# Fitting a nanobody to an arrestin-like domain

An exposed stretch of beta strands poses an awkward chemical problem. Its polar groups are already satisfied by water, so a binder must make up for the hydrogen bonds it displaces while also fitting the greasy side chains between them. The site considered here, on an arrestin-like N-terminal domain-containing protein from an Anaerolineae bacterium, mixes threonines, charged residues and hydrophobic patches across its strands and a neighboring loop.

The target sequence is: MATEFDILIHGGYDDLGVKYFRPGETIQGNVTVIPDKDLNCRHLYIRLLWHTEGRGTRYLDKVEEMDVYQGNLQQGMPRTFDYAFTLPRDPWSHEGHYISVVWKIQAQIDLSWSKDPTGEKVFVLTPRVESGSNTFA

The starting nanobody is: QVQLQESGGGLVQAGGSLRLSCAASGTTVSSLPIGWYRQAPGKQREWVAGILISGRLLYADFVKGRFTISRDNAKNTVFLQMNSLKPEDTAVYYCNRIFTGPDDEGMPWGKGTQVTVSS

The two are predicted to dock like this:
Amino acid sequence: MATEFDILIHGGYDDLGVKYFRPGETIQGNVTVIPDKDLNCRHLYIRLLWHTEGRGTRYLDKVEEMDVYQGNLQQGMPRTFDYAFTLPRDPWSHEGHYISVVWKIQAQIDLSWSKDPTGEKVFVLTPRVESGSNTFA
Amino acid sequence: QVQLQESGGGLVQAGGSLRLSCAASGTTVSSLPIGWYRQAPGKQREWVAGILISGRLLYADFVKGRFTISRDNAKNTVFLQMNSLKPEDTAVYYCNRIFTGPDDEGMPWGKGTQVTVSS
Repeated sequence: MATEFDILIHGGYDDLGVKYFRPGETIQGNVTVIPDKDLNCRHLYIRLLWHTEGRGTRYLDKVEEMDVYQGNLQQGMPRTFDYAFTLPRDPWSHEGHYISVVWKIQAQIDLSWSKDPTGEKVFVLTPRVESGSNTFA
Repeated sequence: QVQLQESGGGLVQAGGSLRLSCAASGTTVSSLPIGWYRQAPGKQREWVAGILISGRLLYADFVKGRFTISRDNAKNTVFLQMNSLKPEDTAVYYCNRIFTGPDDEGMPWGKGTQVTVSS
């Protein structure tokens, strides 16, 4: 068994279950943590991240980080934490021949003596959200 | 302002069933992660079941398949169907937003709804 993370992203343009946001928008939502056992959490981080995939050295950038909880997490008892981040201008999400850029929300429980449980949810950051090109003033 | 109100409790014999309601006002029930909690006399309040905004259902181990949580958006209500009730299920049942930390009280607790299971 493993600690579970339910990462919910509010808003944005939803296409086939994937969320799209434009630069400068706020991405917000919540993370629910369901511990599989009692944990002594030093930090519970919620992060705005992107990383590269493909040929060459993998790069990861922690754009923003919230430390939302310190203390005991009881087996089976869910806890829900809100997050909100302002999205930067760049880099944009990209699927390239040699390199791709992947954006995500990450949750991680920092533990002293064992592997840190981690969950992630991918989203798309792009200035070209077709349904978002409406005439809103 | 957001409020949650419990109802549906009562007196039943062991093995019976009850359906509890958690009616939301001031918000839509689907916009909150909602949990059921219970407290018997002289005991600490304990978590029973929850439904996340995503619709995912969660249950405490002691439920053992006897309770089912559901959400009805048209009625703006979360239900807790309790089957195969036992005397040890006797408690006041409360609903609230699922808590963030050990000191988080969520929304103010309602009066709850009494469930009494006779042997």

Every structure and outcome here is a computer prediction, with binding judged from a modelled interface and never measured. Residues are numbered sequentially along each chain, without an antibody numbering scheme. Each trial makes one replacement in the working design, the best nanobody so far.

1. What does Leu58Phe do in the binder's CDR2 loop? It is predicted to be deleterious, so leucine stays. A branched side chain becomes a larger, flat ring, but neither version can be placed reliably on the target, so contacts cannot explain the result.

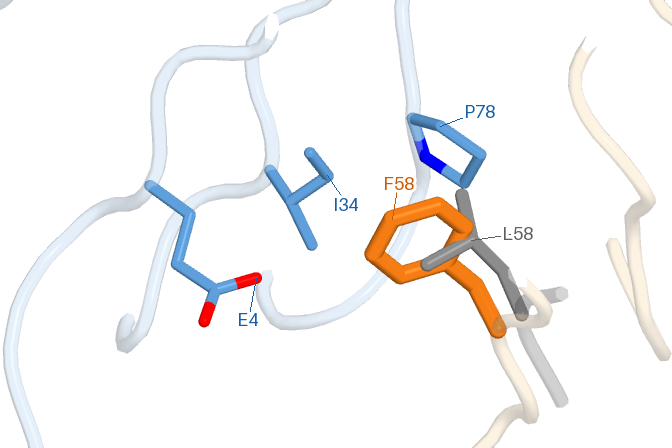
Leu58Phe, with the old side chain in gray, the new one in orange, and target Glu4, Ile34 and Pro78 in blue. Only one of the repeated predictions is pictured each time, with dashes for its possible hydrogen bonds; some don't hold up in repeat predictions, and the text doesn't count them.

2. Does adding a hydroxyl in CDR3, through Phe99Tyr, matter? The replacement is predicted to be neutral and is not kept. The aromatic bulk remains, as does the uncertainty about where the nanobody sits.

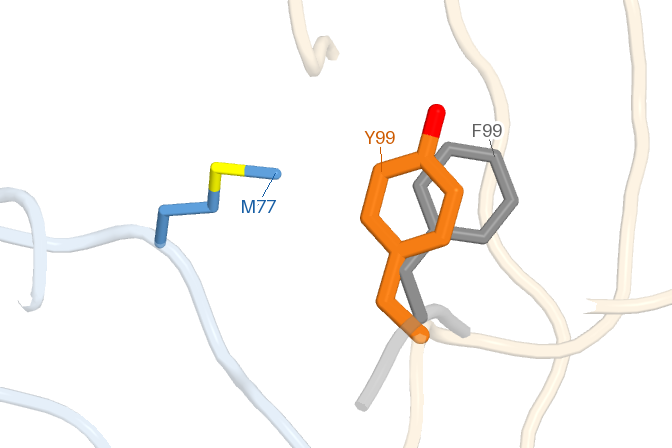
Phe99Tyr, shown with target Met77.

3. How does Leu58Tyr fare in CDR2? It is expected to reduce affinity and is dropped. Tyrosine offers a ring that can also hydrogen bond, yet no dependable binding mode emerges.

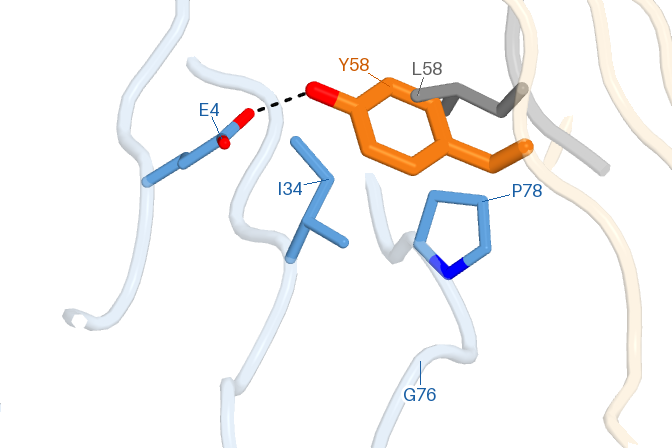
Leu58Tyr, shown with target Glu4, Ile34, Gly76 and Pro78.

4. What about Leu52Met, elsewhere in CDR2? The prediction is deleterious, and Leu52 remains. Methionine is similarly hydrophobic but longer and more flexible; with the docking unresolved, the cause is unclear.

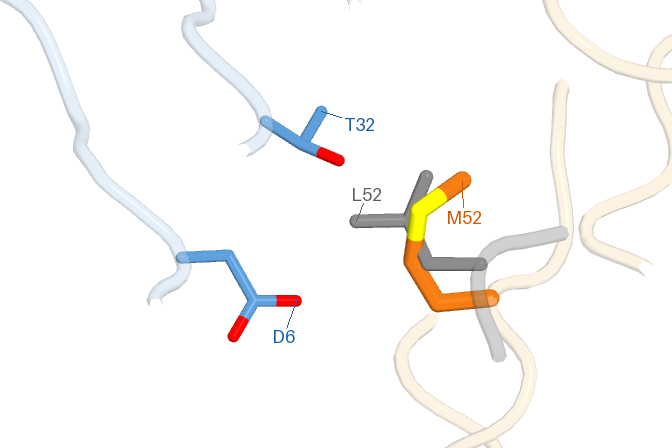
Leu52Met, shown with target Asp6 and Thr32.

5. Does a smaller, polar side chain, Leu52Thr, suit that position? This too is expected to reduce affinity and is set aside. Threonine gives up hydrophobic surface, though there is no trustworthy interface to show whether that matters.

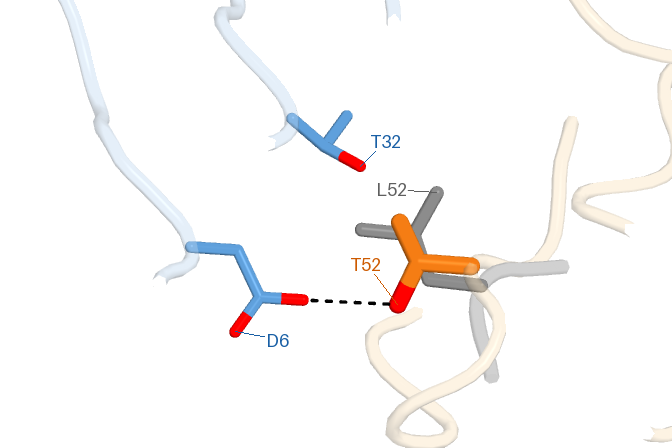
Leu52Thr, shown with target Asp6 and Thr32.

6. And a larger one, Leu52Tyr? It is predicted to be deleterious, with the nanobody's placement still uncertain. Leucine stays, having outranked flexible, small and aromatic alternatives.

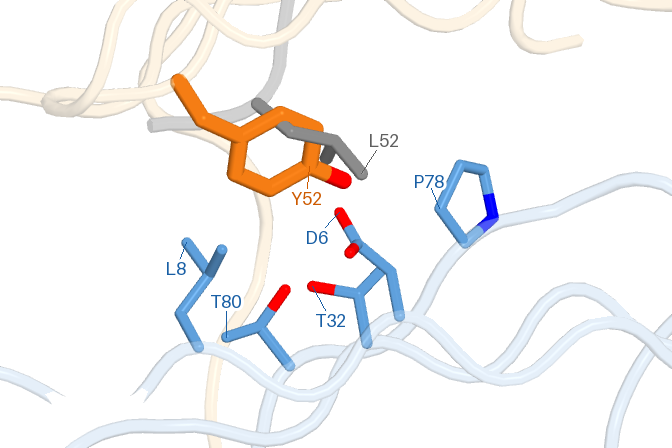
Leu52Tyr, shown with target Asp6, Leu8, Thr32, Pro78 and Thr80.

7. What happens when Ser54Arg puts a positive charge in CDR2? Affinity is expected to fall, so serine is retained. The target has acidic residues, but the modelled complex is too doubtful to establish any pairing with them.

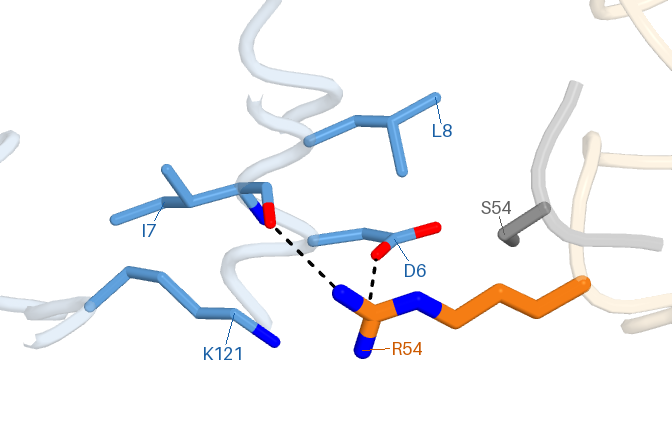
Ser54Arg, shown with target Asp6, Ile7, Leu8 and Lys121.

8. How does CDR3 respond to Gly101Ser? The replacement is predicted to be deleterious and is discarded. Even a small side chain restricts the backbone, although neither version docks clearly enough to confirm that as the cause.

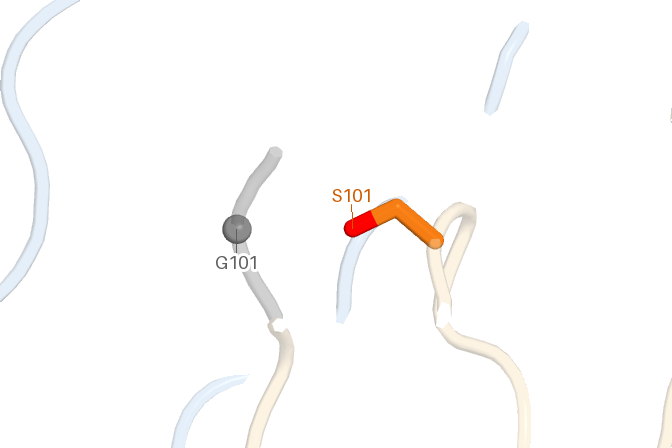
Gly101Ser, with the old binder laid onto the new pose and no target residue close enough to draw.

9. What does the hydrophobic Gly101Ile do? It is expected to reduce affinity, and glycine stays. Isoleucine adds bulk and branches close to the backbone, and the binding mode remains unsettled.

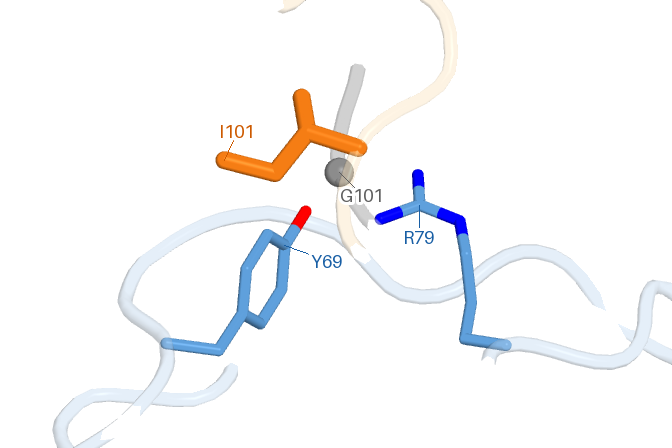
Gly101Ile, shown with target Tyr69 and Arg79.

10. What about a negative charge there, Gly101Asp? Again the prediction is deleterious, with no reliable contacts to read, and the starting design stands. Since polar, hydrophobic and charged replacements all fare worse, this loop may need glycine's flexibility or small size.

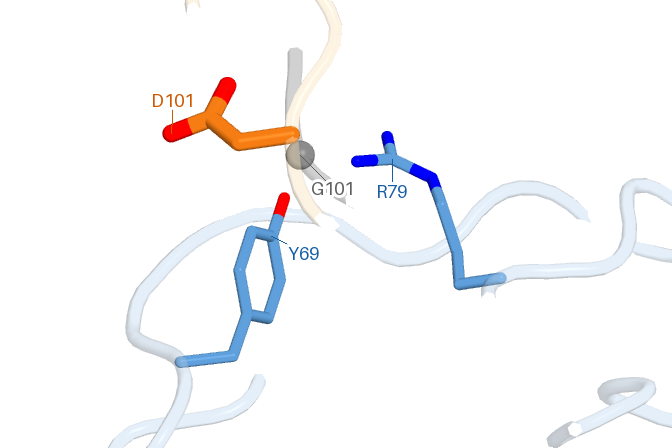
Gly101Asp, shown with target Tyr69 and Arg79.

11. How does Pro33Thr affect CDR1? It is expected to reduce affinity and is not adopted. Threonine frees the backbone from proline's ring and adds a hydroxyl, but the complex stays too uncertain to interpret.

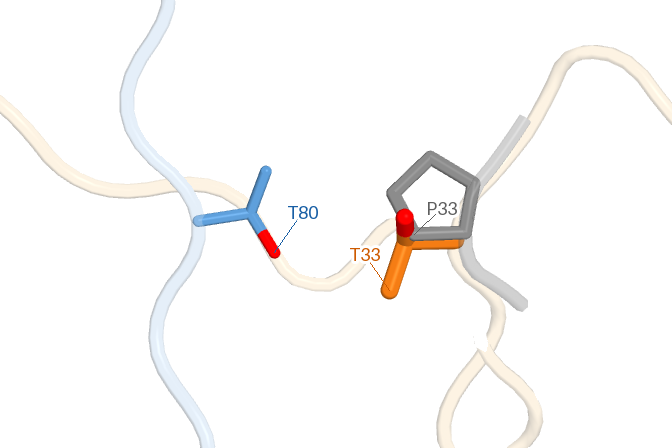
Pro33Thr, shown with target Thr80.

12. What comes of trading a ring for a small amide in CDR3, Phe99Asn? It is predicted to be beneficial and enters the working design. The nanobody now has a credible position on the target, with Asn99 just grazing target Arg79 and Thr80. Such light contact hardly explains the gain, so removing the ring may be what lets the loop settle.

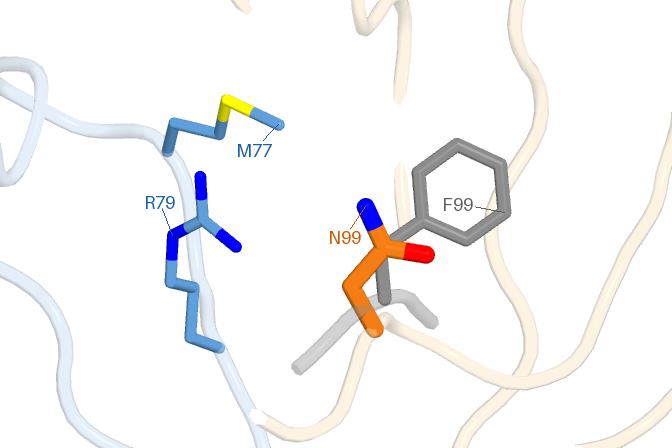
Phe99Asn, shown with target Met77 and Arg79.

13. How does Leu58Tyr fare in this new background? It is again predicted to be deleterious and is dropped. Leu58 rests against target Ile34 and Pro78, whereas with tyrosine the docking becomes uncertain once more. Together with the phenylalanine result, this suggests a hydrophobic patch that fits leucine better than a rigid ring.

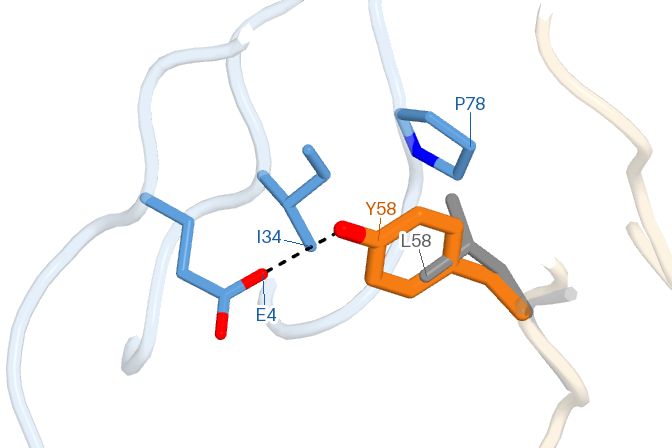
Leu58Tyr, shown with target Glu4, Ile34 and Pro78.

14. What does Ile98Thr do in CDR3? It is expected to enhance affinity greatly and is carried forward. Isoleucine lies against target Pro78 and Arg79. Threonine keeps the Pro78 contact and hydrogen bonds to target Thr80, both through its side chain and backbone to backbone. It branches like isoleucine but is smaller and polar, which probably lets the loop pair with the target strand.

    The neighbors adjust too. Binder Leu52 now meets target Pro78, and binder Asn99 gains hydrogen bonds from its backbone to target Arg79 and from its side chain to the backbone of Thr80. These gains apparently outweigh losing the salt bridge from binder Arg97 to target Asp82 and the contact of binder Thr100 with target Phe81.

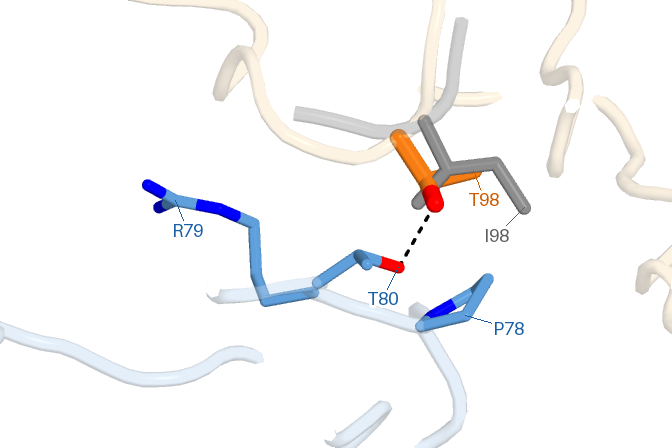
Ile98Thr, shown with target Pro78, Arg79 and Thr80.

15. What about Pro33Asn in CDR1? This replacement is predicted to be beneficial and joins the working design. Proline's packing against target Thr80 gives way to a hydrogen bond with target Thr32. Polarity alone seems an incomplete explanation, since threonine fares poorly here. The amide's reach may matter, although the two replacements are tested in different backgrounds.

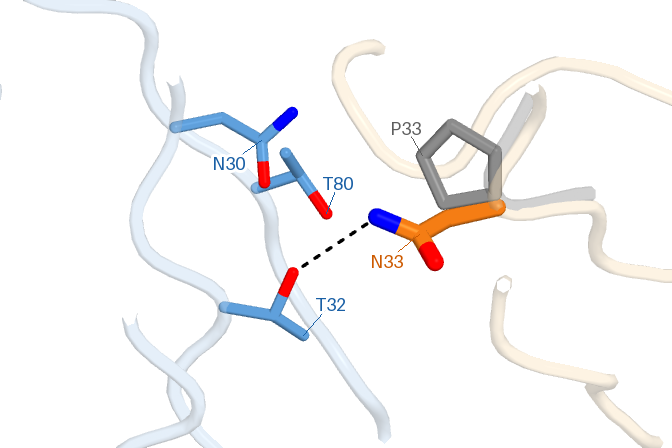
Pro33Asn, shown with target Asn30, Thr32 and Thr80.

16. How does CDR3 respond to Asn99Tyr? Affinity is expected to drop sharply, so asparagine stays. Asn99 sits against target Thr80, hydrogen bonds to Asp82 and uses its backbone to bond with Arg79; tyrosine merely leans on Asp82. Binder Thr100 picks up packing with target Tyr69 and hydrogen bonds with Arg79 and the Thr80 backbone, while binder Pro102 loses target Met77. The ring seems to push the loop into a different arrangement whose new contacts do not repay the losses.

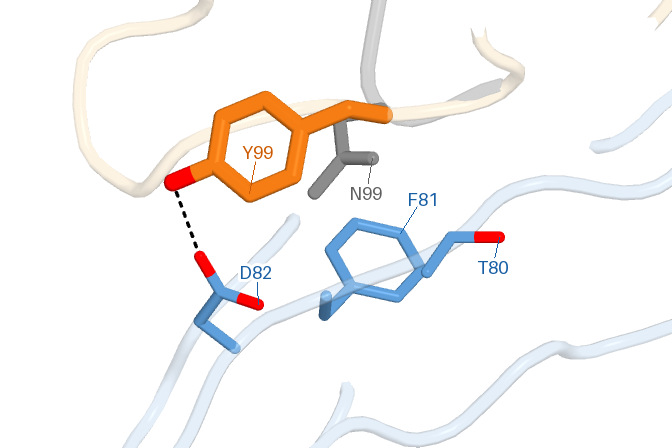
Asn99Tyr, shown with target Thr80, Phe81 and Asp82.

17. What follows from Thr98Glu, next door? It is predicted to be strongly deleterious and is rejected. Glutamate still touches target Pro78, but the hydrogen bonds to Thr80 disappear, as does the contact between binder Pro102 and target Met77. A long, charged side chain that cannot donate a hydrogen bond probably disrupts the close strand pairing that threonine allows.

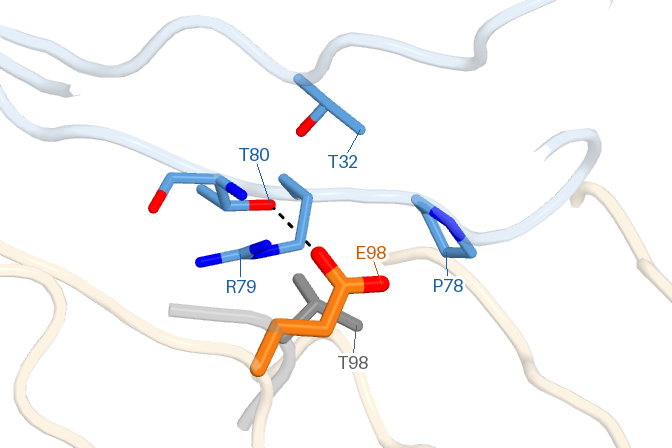
Thr98Glu, shown with target Thr32, Pro78, Arg79 and Thr80.

18. Does exchanging positive residues in CDR2, Arg56Lys, matter? The prediction is neutral, and the working design keeps arginine. Either residue forms a salt bridge with target Glu4, and lysine's added contact with Ile34 brings no clear advantage. The shared charge may count for more than the shape.

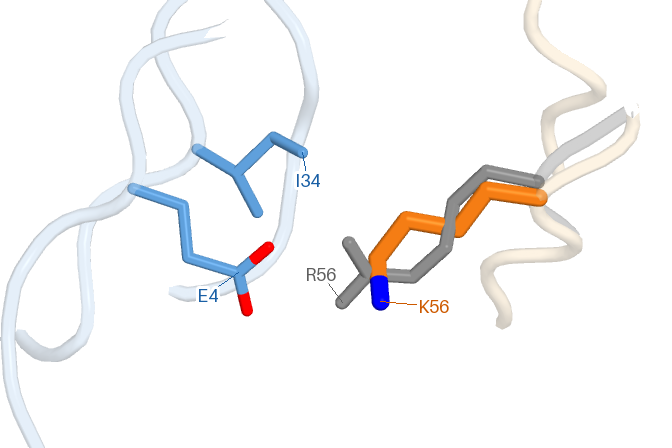
Arg56Lys, shown with target Glu4 and Ile34.

The best design overall carries Pro33Asn/Ile98Thr/Phe99Asn. Together these replacements are expected to enhance affinity greatly over the start, and the modelled interface is now well defined.

Its sequence is: QVQLQESGGGLVQAGGSLRLSCAASGTTVSSLNIGWYRQAPGKQREWVAGILISGRLLYADFVKGRFTISRDNAKNTVFLQMNSLKPEDTAVYYCNRTNTGPDDEGMPWGKGTQVTVSS

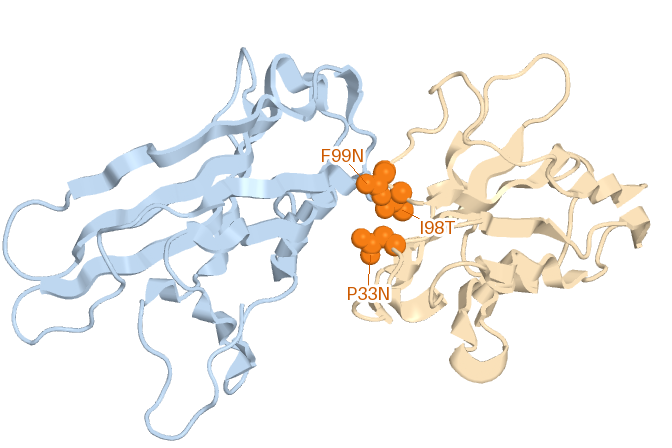
The final complex, with the target in pale blue, the binder in pale orange and the side chains of Pro33Asn/Ile98Thr/Phe99Asn as orange spheres.

Against this target, the predictions favor compact, neutral side chains that hydrogen bond to its strands. Binder Thr98 and Asn99 follow the target from Pro78 to Asp82, while binder Asn33 reaches target Thr32.

Around that polar center, the favored design supplies hydrophobic packing. Framework Trp47 covers the target loop from Gly76 to Pro78, and binder Pro102 meets target Met77. In CDR2, Leu52 lies on target Thr32 and Pro78, Ile53 on target Leu8, and Leu58 on target Ile34 and Pro78. Salt bridges complete the interface, joining arginine or lysine at binder position 56 to target Glu4, and binder Asp104 to target Arg79. The roles of Trp47, Ile53, Pro102 and Asp104 rest on the modelled structure alone, since none is varied.

The predictions disfavor aromatic rings at binder positions 58 and 99, and isoleucine or glutamate at 98. They also favor leaving Leu52, Ser54 and Gly101 alone, though that evidence comes from designs whose placement on the target is uncertain.